Researcher: The target is an oxidoreductase from Micrococcaceae.

Target sequence: MGTHCTGRQQPATSAPRPYLHPIRSLGGATVTEAAPADHPHHLGLSIAFSDVNGTNFWGGSTFTAASGPVLLANHGTQVPQGWKSTADGEADGGTGSESGAVSWRSHSGGELAVEQRHLEYFAHPEPGTWSLSLSSVIRPAAGVEQLEVSSSAVKGRAGAGYGGIFWRFPQGSADPLVLSDAGSGADAAHGSRSPWLAVSLRIDGAPVSVVLAQDPERPLPWFIRAEGYLGAGPAVAWSEPARAGHNTPLRLGLHAVIHDGAVQTPARALELLQQHPRLSRPGQTDRTS

Starting minibinder: MTEEERKTTFIQWGEIPASDESEEETREKIREFAKLFAKTHFEFVGVENITDDDFTLEITRTPNDDPEYPGEKVFIVGRLKDR

Here is the predicted structure of the unmutated complex.
């Protein structure tokens, strides 16, 4: 595996949705997990909602107001329509991309939504450091008037607002160090609108970190769990449903810096994020020089 | 689990709420549901004309530890037989 091949989207033919795994630090630490035995519906870095117009694109149970979580026959699939990569043409620059359309198919088999998905990744000059950005634009399919995205939290399960871009970390990642603008720890970060979230863990004794960031203009609440498993992502439907129409799509984004080392302070997290090409531009370099 | 493993193995996890149904009724519902999910999965990964005889099911039921939502957790593993 070369220095420019640190993670890949998987073909959809073997999973209900595309996902990135393994994502590895340059030092070789794998910072994602896919289909772990205790949560087989957790799939690396992926995009998933538990309820889009009644279809479950997450997997597992569907939370219902009447009965709580119930395993239902309402699961949909996300089917990539082909990926286009520029990484093979840009091997010497440390930048690459992968893009494609994704068809979101309801539990009845019909097309519910269409998505354009874009992944970029960048080499960094700092040793042991690289980064990625995942973005998505999701619209109703032809013949579907609107999408309504909900969550277990909207349906009454407090704190269970997950849904959107989700990063599942390795199954044995006990005692992670979590930092954000809300302070130290997963409890402080959960539900906060911090523009960033830093997760440091040890894998085979080596420190490694993933520093996540959202668009700083309108950060969503973070979902983060650090007990039982380690996973995090911006939550699209934290306290109320989100809606999309043909002219008002859902737009999702997540940036990550993957670093061989611990991130022990907010200042260090921000320093790493400033190195991310998609985060270093607005208001920091162009306007203050 | 690898992409190749997912072509012959289906895994599902979920919860079944407590109910007044008999143990026999509950067991049959879970098994029928597991068959539906397994066939849907194997059709998705390209297996044509899948039937109940083409795969095995292993179903594990444990009590749900969450007192707010009593019932059971169900863990389902389906494996495609050699064809």
């Amino acid at each position: 595996m070369g220095t420019h091949c640190t993670g890949r989207q998987q073909p959809a033919t073997s999973a209900p949705r595309p996902y990135l795994h393994p994502i590895r630090s340059l030092g070789g630490a794998t910072v994602t997990e896919a289909a772990p035995a205790d949560h087989p519906h957790h799939l690396g870095l992926s995009i998933a909602f538990s309820d889009v117009n009644g279809t479950n694109f997450w997997g597992g149970s569907t939370f219902t107001a009447a009965s709580g979580p119930v395993l239902l026959a309402n699961h949909g699939t996300q089917v990539p329509q082909g990926w286009k990569s520029t990484a093979d043409g840009e091997a010497d620059g440390g930048t690459g991309s992968e893009s494609g359309a994704v068809s979101w198919r309801s539990h009845s088999g019909g097309e519910l939504a269409v998505e354009q998905r874009h992944l970029e990744y960048f080499a960094h000059p700092e040793p042991g450091t690289w980064s990625l950005s995942l973005s998505s634009v999701i619209r109703p399919a032809a013949g579907v008037e609107q999408l309504e995205v909900s969550s277990s939290a909207v349906k009454g399960r407090a704190g269970a607002g997950y849904g959107g871009i989700f990063w599942r970390f390795p199954q044995g990642s006990a005692d992670p160090l979590v930092l954000s603008d809300a302070g130290s720890g997963a409890d402080a970060a959960h539900g906060s609108r911090s523009p960033w979230l830093a997760v440091s863990l040890r894998i085979d004794g080596a420190p490694v970190s993933v520093v996540l960031a959202q668009d700083p203009e309108r950060p969503l609440p973070w979902f983060i769990r650090a007990e039982g498993y380690l996973g995090a992502g911006p939550a699209v439907a934290w306290s109320e449903p989100a809606r999309a129409g043909h002219n008002t799509p859902l737009r999702l984004g997540l940036h990550a810096v993957i670093h061989d080392g611990a991130v022990q302070t907010p200042a260090r997290a921000l320093e790493l994020l400033q190195q991310h090409p998609r985060l270093s531009r607005p208001g920091q370099t162009d306007r203050t020089s | 689990m690898t992409e190749e493993e997912r072509k012959t193995t289906f895994i599902q996890w979920g919860e079944i709420p407590a109910s007044d149904e008999s143990e026999e009724e509950t067991r049959e519902k879970i098994r029928e549901f597991a068959k539906l999910f397994a066939k849907t999965h194997f059709e998705f990964v390209g297996v044509e004309n899948i039937t109940d005889d083409d795969f095995t099911l292993e179903i594990t039921r444990t009590p749900n530890d969450d007192p707010e939502y009593p019932g059971e957790k169900v863990f389902i593993v389906g494996r495609l037989k050699d064809r």

Modeller: All structures and outcomes here are computed predictions rather than measurements.

Researcher: What does F33V, in the binder's second helix, do?

Modeller: The modelled interaction gets stronger. Phenylalanine only grazes target L71, whereas valine packs against it, so the smaller hydrophobic side chain may fit this spot better. Elsewhere, binder Q12 gains a hydrogen bond to target S14, and binder E3 loses contact with that serine. V33 goes into the working design.

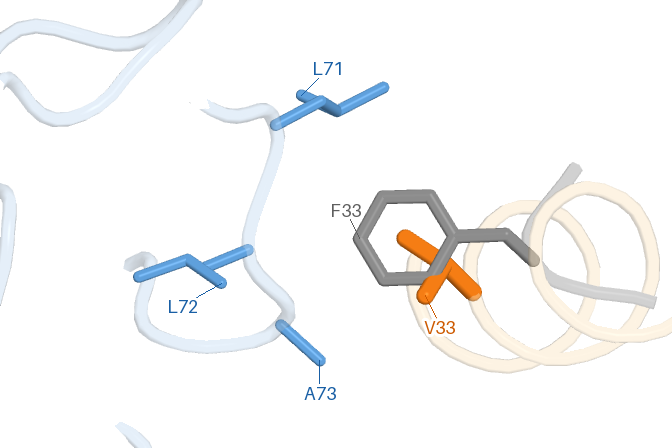
Binder F33V beside target L71, L72 and A73, with the old side chain gray, the new one orange and target residues blue. Dashes in these pictures mark polar contacts in a single prediction; only those that persist from model to model count as bonds in the text.

Researcher: And F37K, a turn further along that helix?

Modeller: The calculation disfavors it, so F37 stays. The ring lies against target L71, A73 and H75. Lysine keeps the L71 contact and hydrogen-bonds to H75 and the backbone of target L72. Those bonds apparently do not make up for losing aromatic packing and drawing a charged group out of water.

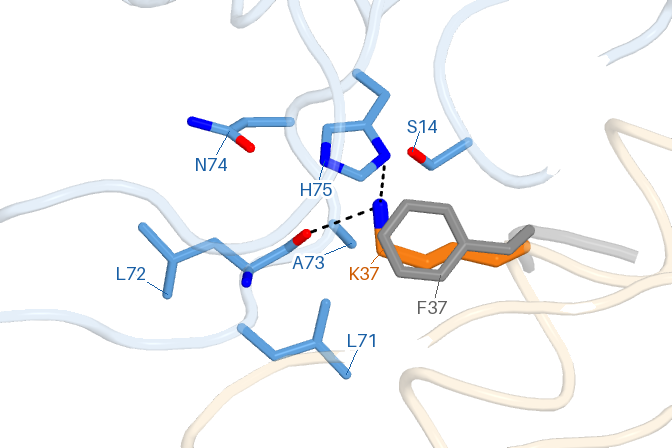
Binder F37K with target L71, L72, A73 and H75.

Researcher: How does I76W fare in the binder's third strand?

Modeller: The modelled interaction gets much weaker, and I76 is kept. Isoleucine hardly reaches target L71, while tryptophan rests against it. Binder Q12 loses its own contact with L71, although binder W13 gains a hydrogen bond to the backbone of target D38. The large ring may crowd the residues already gathered around that leucine.

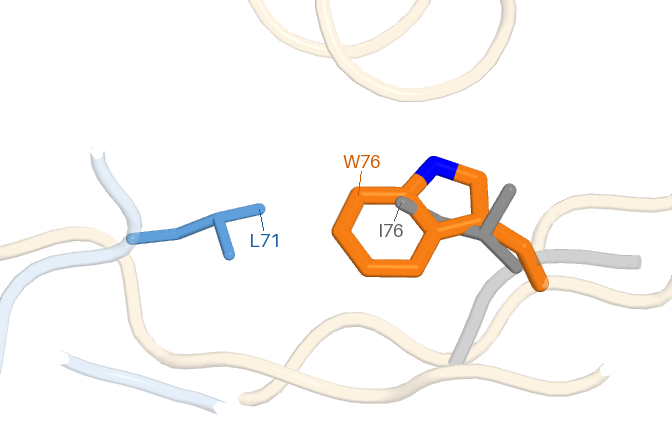
Binder I76W next to target L71.

Researcher: What about E15W, in the binder's first strand?

Modeller: It is strongly disfavored by the calculation. Glutamate hydrogen-bonds to target S61 through both side chain and backbone, lies against target P69, and forms a backbone-to-backbone hydrogen bond with target L71. The variant cannot be placed reliably on the target, so its contacts are unknown. A bulky ring is probably a poor substitute for a carboxylate beside the serine. E15 stays.

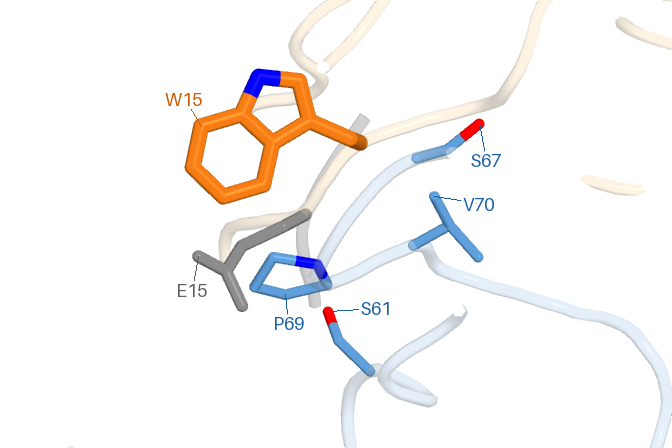
Binder E15W with target S61, S67, P69 and V70.

Researcher: What happens next door, with G14I?

Modeller: The modelled interaction becomes far weaker, so glycine remains. It sits just within reach of target S61 and L71, and with isoleucine the prediction settles on no dependable arrangement. A branched side chain may leave the strand too little room to approach the target.

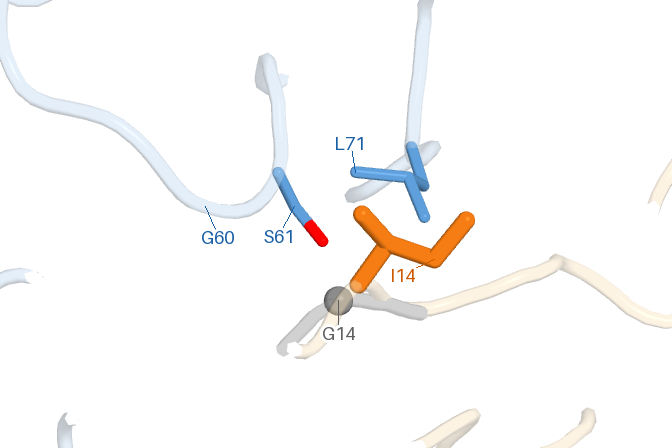
Binder G14I laid onto the earlier design's pose, with target G60, S61 and L71.

Researcher: And I11K, earlier in the same strand?

Modeller: The modelled interaction is essentially unchanged, and the working design keeps I11. Isoleucine contacts target T13 and P40, whereas lysine only brushes target S14. Losing that packing at no clear cost suggests it contributes little.

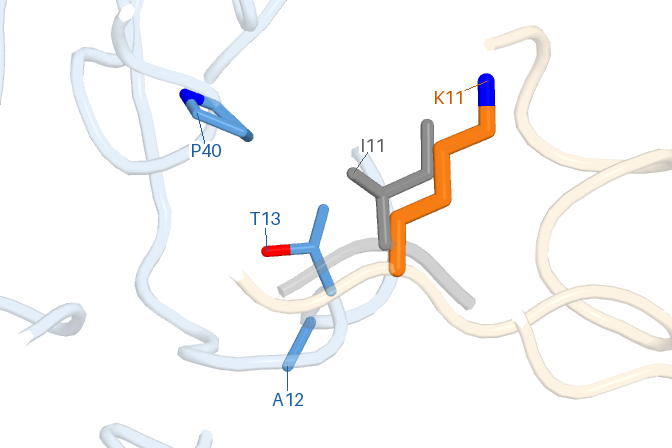
Binder I11K near target A12, T13 and P40.

Researcher: Back at binder position 15, what does E15Y give?

Modeller: A much weaker modelled interaction, so E15 is retained. As with tryptophan, there is no trustworthy placement from which to read new contacts. Tyrosine has a hydroxyl, but on a rigid ring it may be unable to reproduce glutamate's hydrogen bond to target S61.

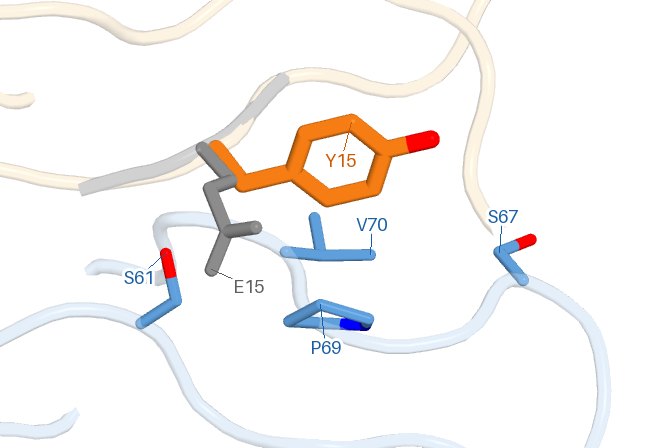
Binder E15Y with target S61, S67, P69 and V70.

Researcher: How does the calculation treat Q12W, also in the first strand?

Modeller: It strongly disfavors the replacement. In the working design, glutamine hydrogen-bonds to target S14 and H75 and leans on target L71. With tryptophan, the binder's position on the target becomes uncertain. The site plausibly needs a slim, flexible side chain, and Q12 stays.

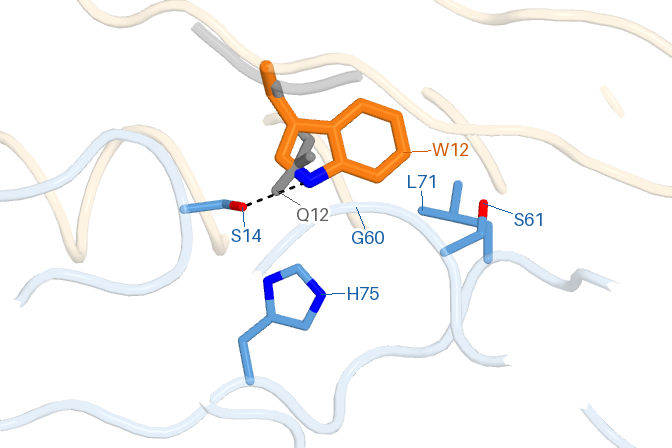
Binder Q12W among target S14, G60, S61, L71 and H75.

Researcher: And Q12Y?

Modeller: Again the modelled interaction gets far weaker, and glutamine is kept. Tyrosine packs against target G60 and L71, trading glutamine's hydrogen bonds for ones to the backbone of target G60 and S61. Binder E15 gains a salt bridge with target R157, and binder I30 meets target L71. However, E15 loses its side-chain bond to S61 and its backbone pairing with L71, while binder P17 leaves target S67. Accommodating the ring seems to pull the strand out of position.

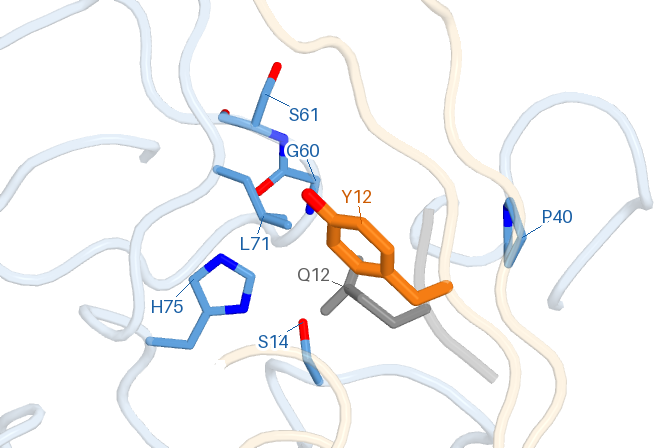
Binder Q12Y with target S14, G60, S61, L71 and H75.

Researcher: What does G14M do in that strand?

Modeller: It is heavily disfavored by the calculation, so G14 stays. Glycine's glancing contact with target S61 and L71 gives way to a complex too uncertain to interpret. Since flexible methionine fares like branched isoleucine, the likely problem is side-chain bulk itself.

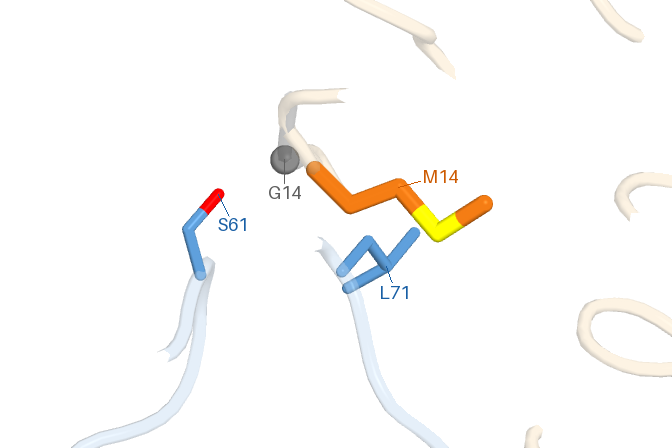
Binder G14M laid onto the earlier design's pose, with target S61 and L71.

Researcher: What about L36Y, in the binder's second helix?

Modeller: The calculation favors it, and Y36 joins the working design. Leucine scarcely meets target A73. Tyrosine packs against that alanine and hydrogen-bonds to the backbone of target H75, probably because it offers both longer reach and a polar tip. The gain comes even though binder Q12 loses its bond to target S14 and binder F37 loses contact with A73.

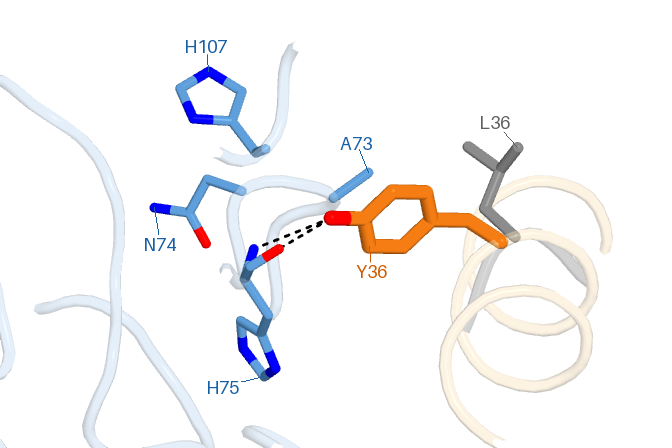
Binder L36Y beside target A73, N74, H75 and H107.

Researcher: How does P17D, in the first strand, compare with that working design?

Modeller: The modelled interaction gets weaker, so P17 stays. Both residues lie against target S67 and V70, and aspartate adds a hydrogen bond to S67. Binder M1, R6 and I11 also gain contacts with target A12, while binder W13 loses target H39. These contacts do not readily explain the result. Proline's rigidity may help hold the strand's shape.

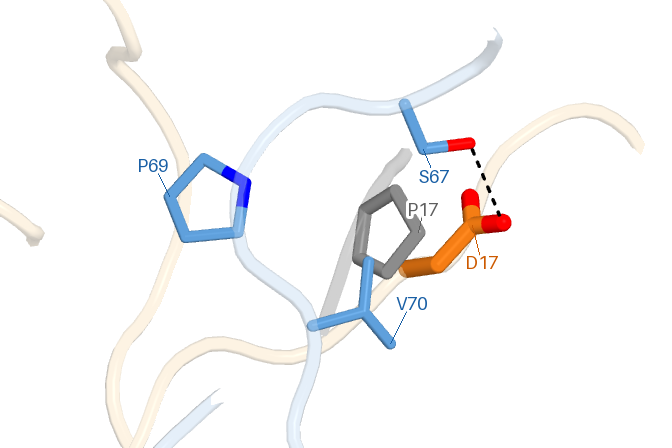
Binder P17D with target S67, P69 and V70.

Researcher: And W13E, on the same strand?

Modeller: The calculation has no real preference, and W13 is kept. Tryptophan covers target H39, P40 and H41, while glutamate touches only P40. Binder R6 also loses its hydrogen bond to target Y19. The ring's broad contact with this target loop appears dispensable.

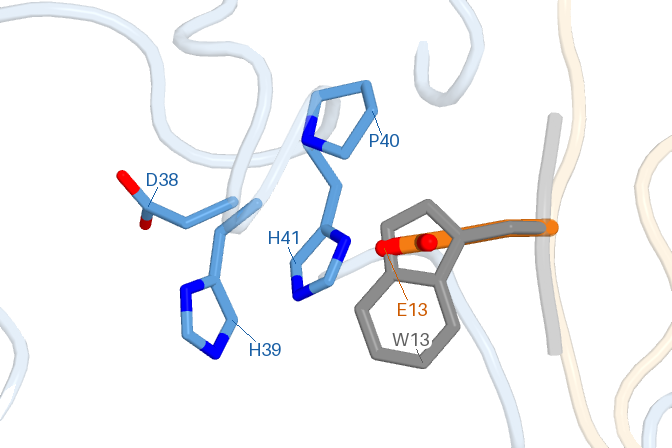
Binder W13E beside target D38, H39, P40 and H41.

Researcher: What comes of reversing a charge in the binder's first helix, with R6E?

Modeller: The modelled interaction stays about the same, so R6 remains. Arginine and glutamate each hydrogen-bond to target Y19, and glutamate also rests against target A12. A tyrosine hydroxyl can donate or accept a hydrogen bond, which could explain why either charge is tolerated.

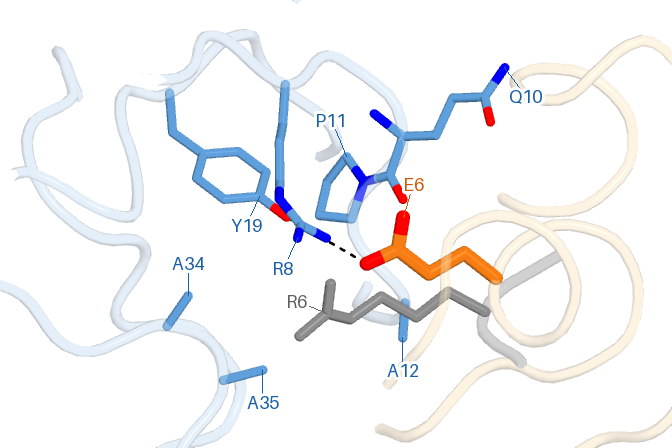
Binder R6E near target Q10, P11, A12 and Y19.

Researcher: What does T40L do in the second helix?

Modeller: It makes the modelled interaction stronger, and L40 is carried forward. Threonine only skims target T77, whereas leucine nestles against target P16, H75 and T77. The longer nonpolar side chain seems to fill space that threonine leaves open. Binder W13 loses its contact with target H39 along the way.

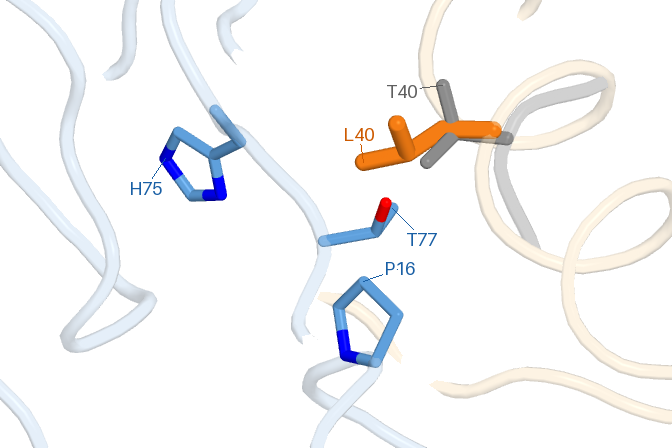
Binder T40L with target P16, H75 and T77.

Researcher: And I11S, in the first strand?

Modeller: There is no appreciable change in the modelled interaction, and I11 stays. Packing against target P40 gives way to a backbone-to-backbone hydrogen bond with target T13. Together with the lysine variant, this suggests the side chain here matters little.

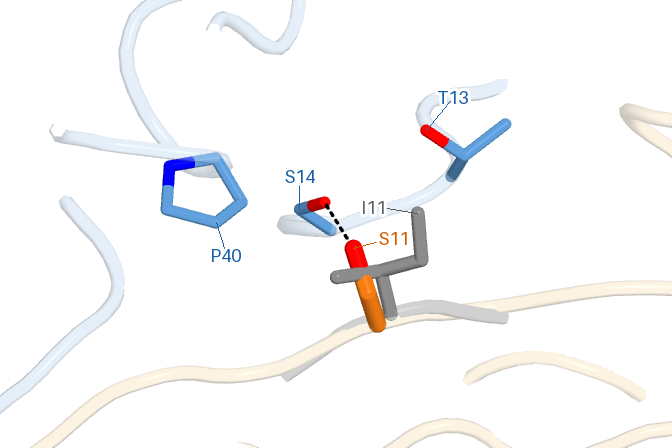
Binder I11S near target T13, S14 and P40.

Researcher: How does E15Y fare now that the binder carries Y36 and L40?

Modeller: It is disfavored by the calculation, though less severely than before, and E15 stays. This time tyrosine keeps the backbone hydrogen bonds to target S61 and L71 and the packing against target P69. What goes is the side-chain bond to S61, which probably accounts for the decline. The two helix replacements may help hold the binder in place, but their separate roles in that cannot be told apart.

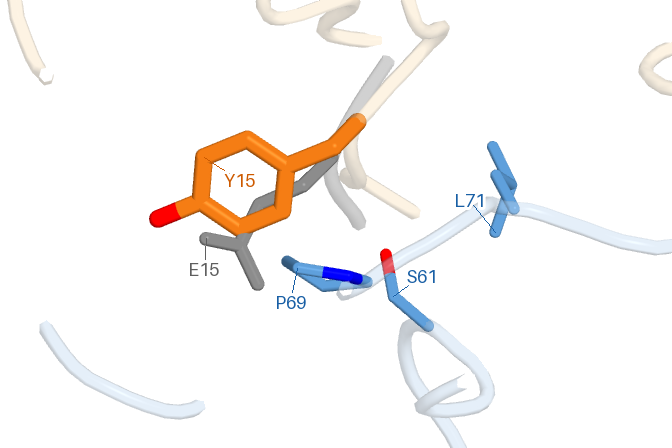
Binder E15Y with target S61, P69 and L71.

Researcher: Which design comes out best overall?

Modeller: The one combining F33V, L36Y and T40L. Its modelled interaction is far stronger than the starting design's, and its interface is predicted with confidence.

Final sequence: MTEEERKTTFIQWGEIPASDESEEETREKIREVAKYFAKLHFEFVGVENITDDDFTLEITRTPNDDPEYPGEKVFIVGRLKDR

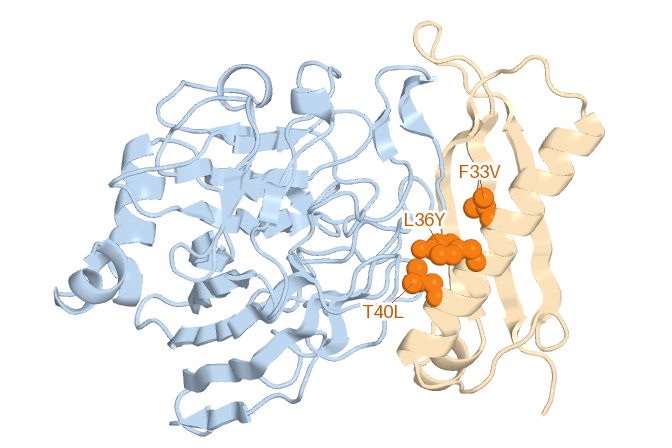
The whole final complex, with the target pale blue, the binder pale orange and side chains that differ from the start as orange spheres.

Researcher: What does this target want from a binder?

Modeller: The predictions favor a strand and a helix that meet around target L71. On the binder's strand, they favor glutamate at 15, bonding to target S61 while its backbone pairs with L71, along with glutamine at 12, glycine at 14 and proline at 17.

On the binder's helix, they favor well-fitted, largely hydrophobic side chains: compact V33 against target L71, Y36 reaching target A73 and the H75 backbone, aromatic F37 on target L71 and H75, and L40 among target P16, H75 and T77. Binder F44 and Y69 also pack broadly against the target, but no variant tests them. Binder positions 6, 11 and 13 tolerate the replacements tried.

The calculation argues against aromatic rings at binder positions 12 and 15, bulk at 14, aspartate at 17, lysine at 37 and tryptophan at 76. New hydrogen bonds alone do not ensure a stronger modelled interaction. Each favored replacement adds packing where the helix hardly reaches the target, while leaving the strand's backbone pairing intact.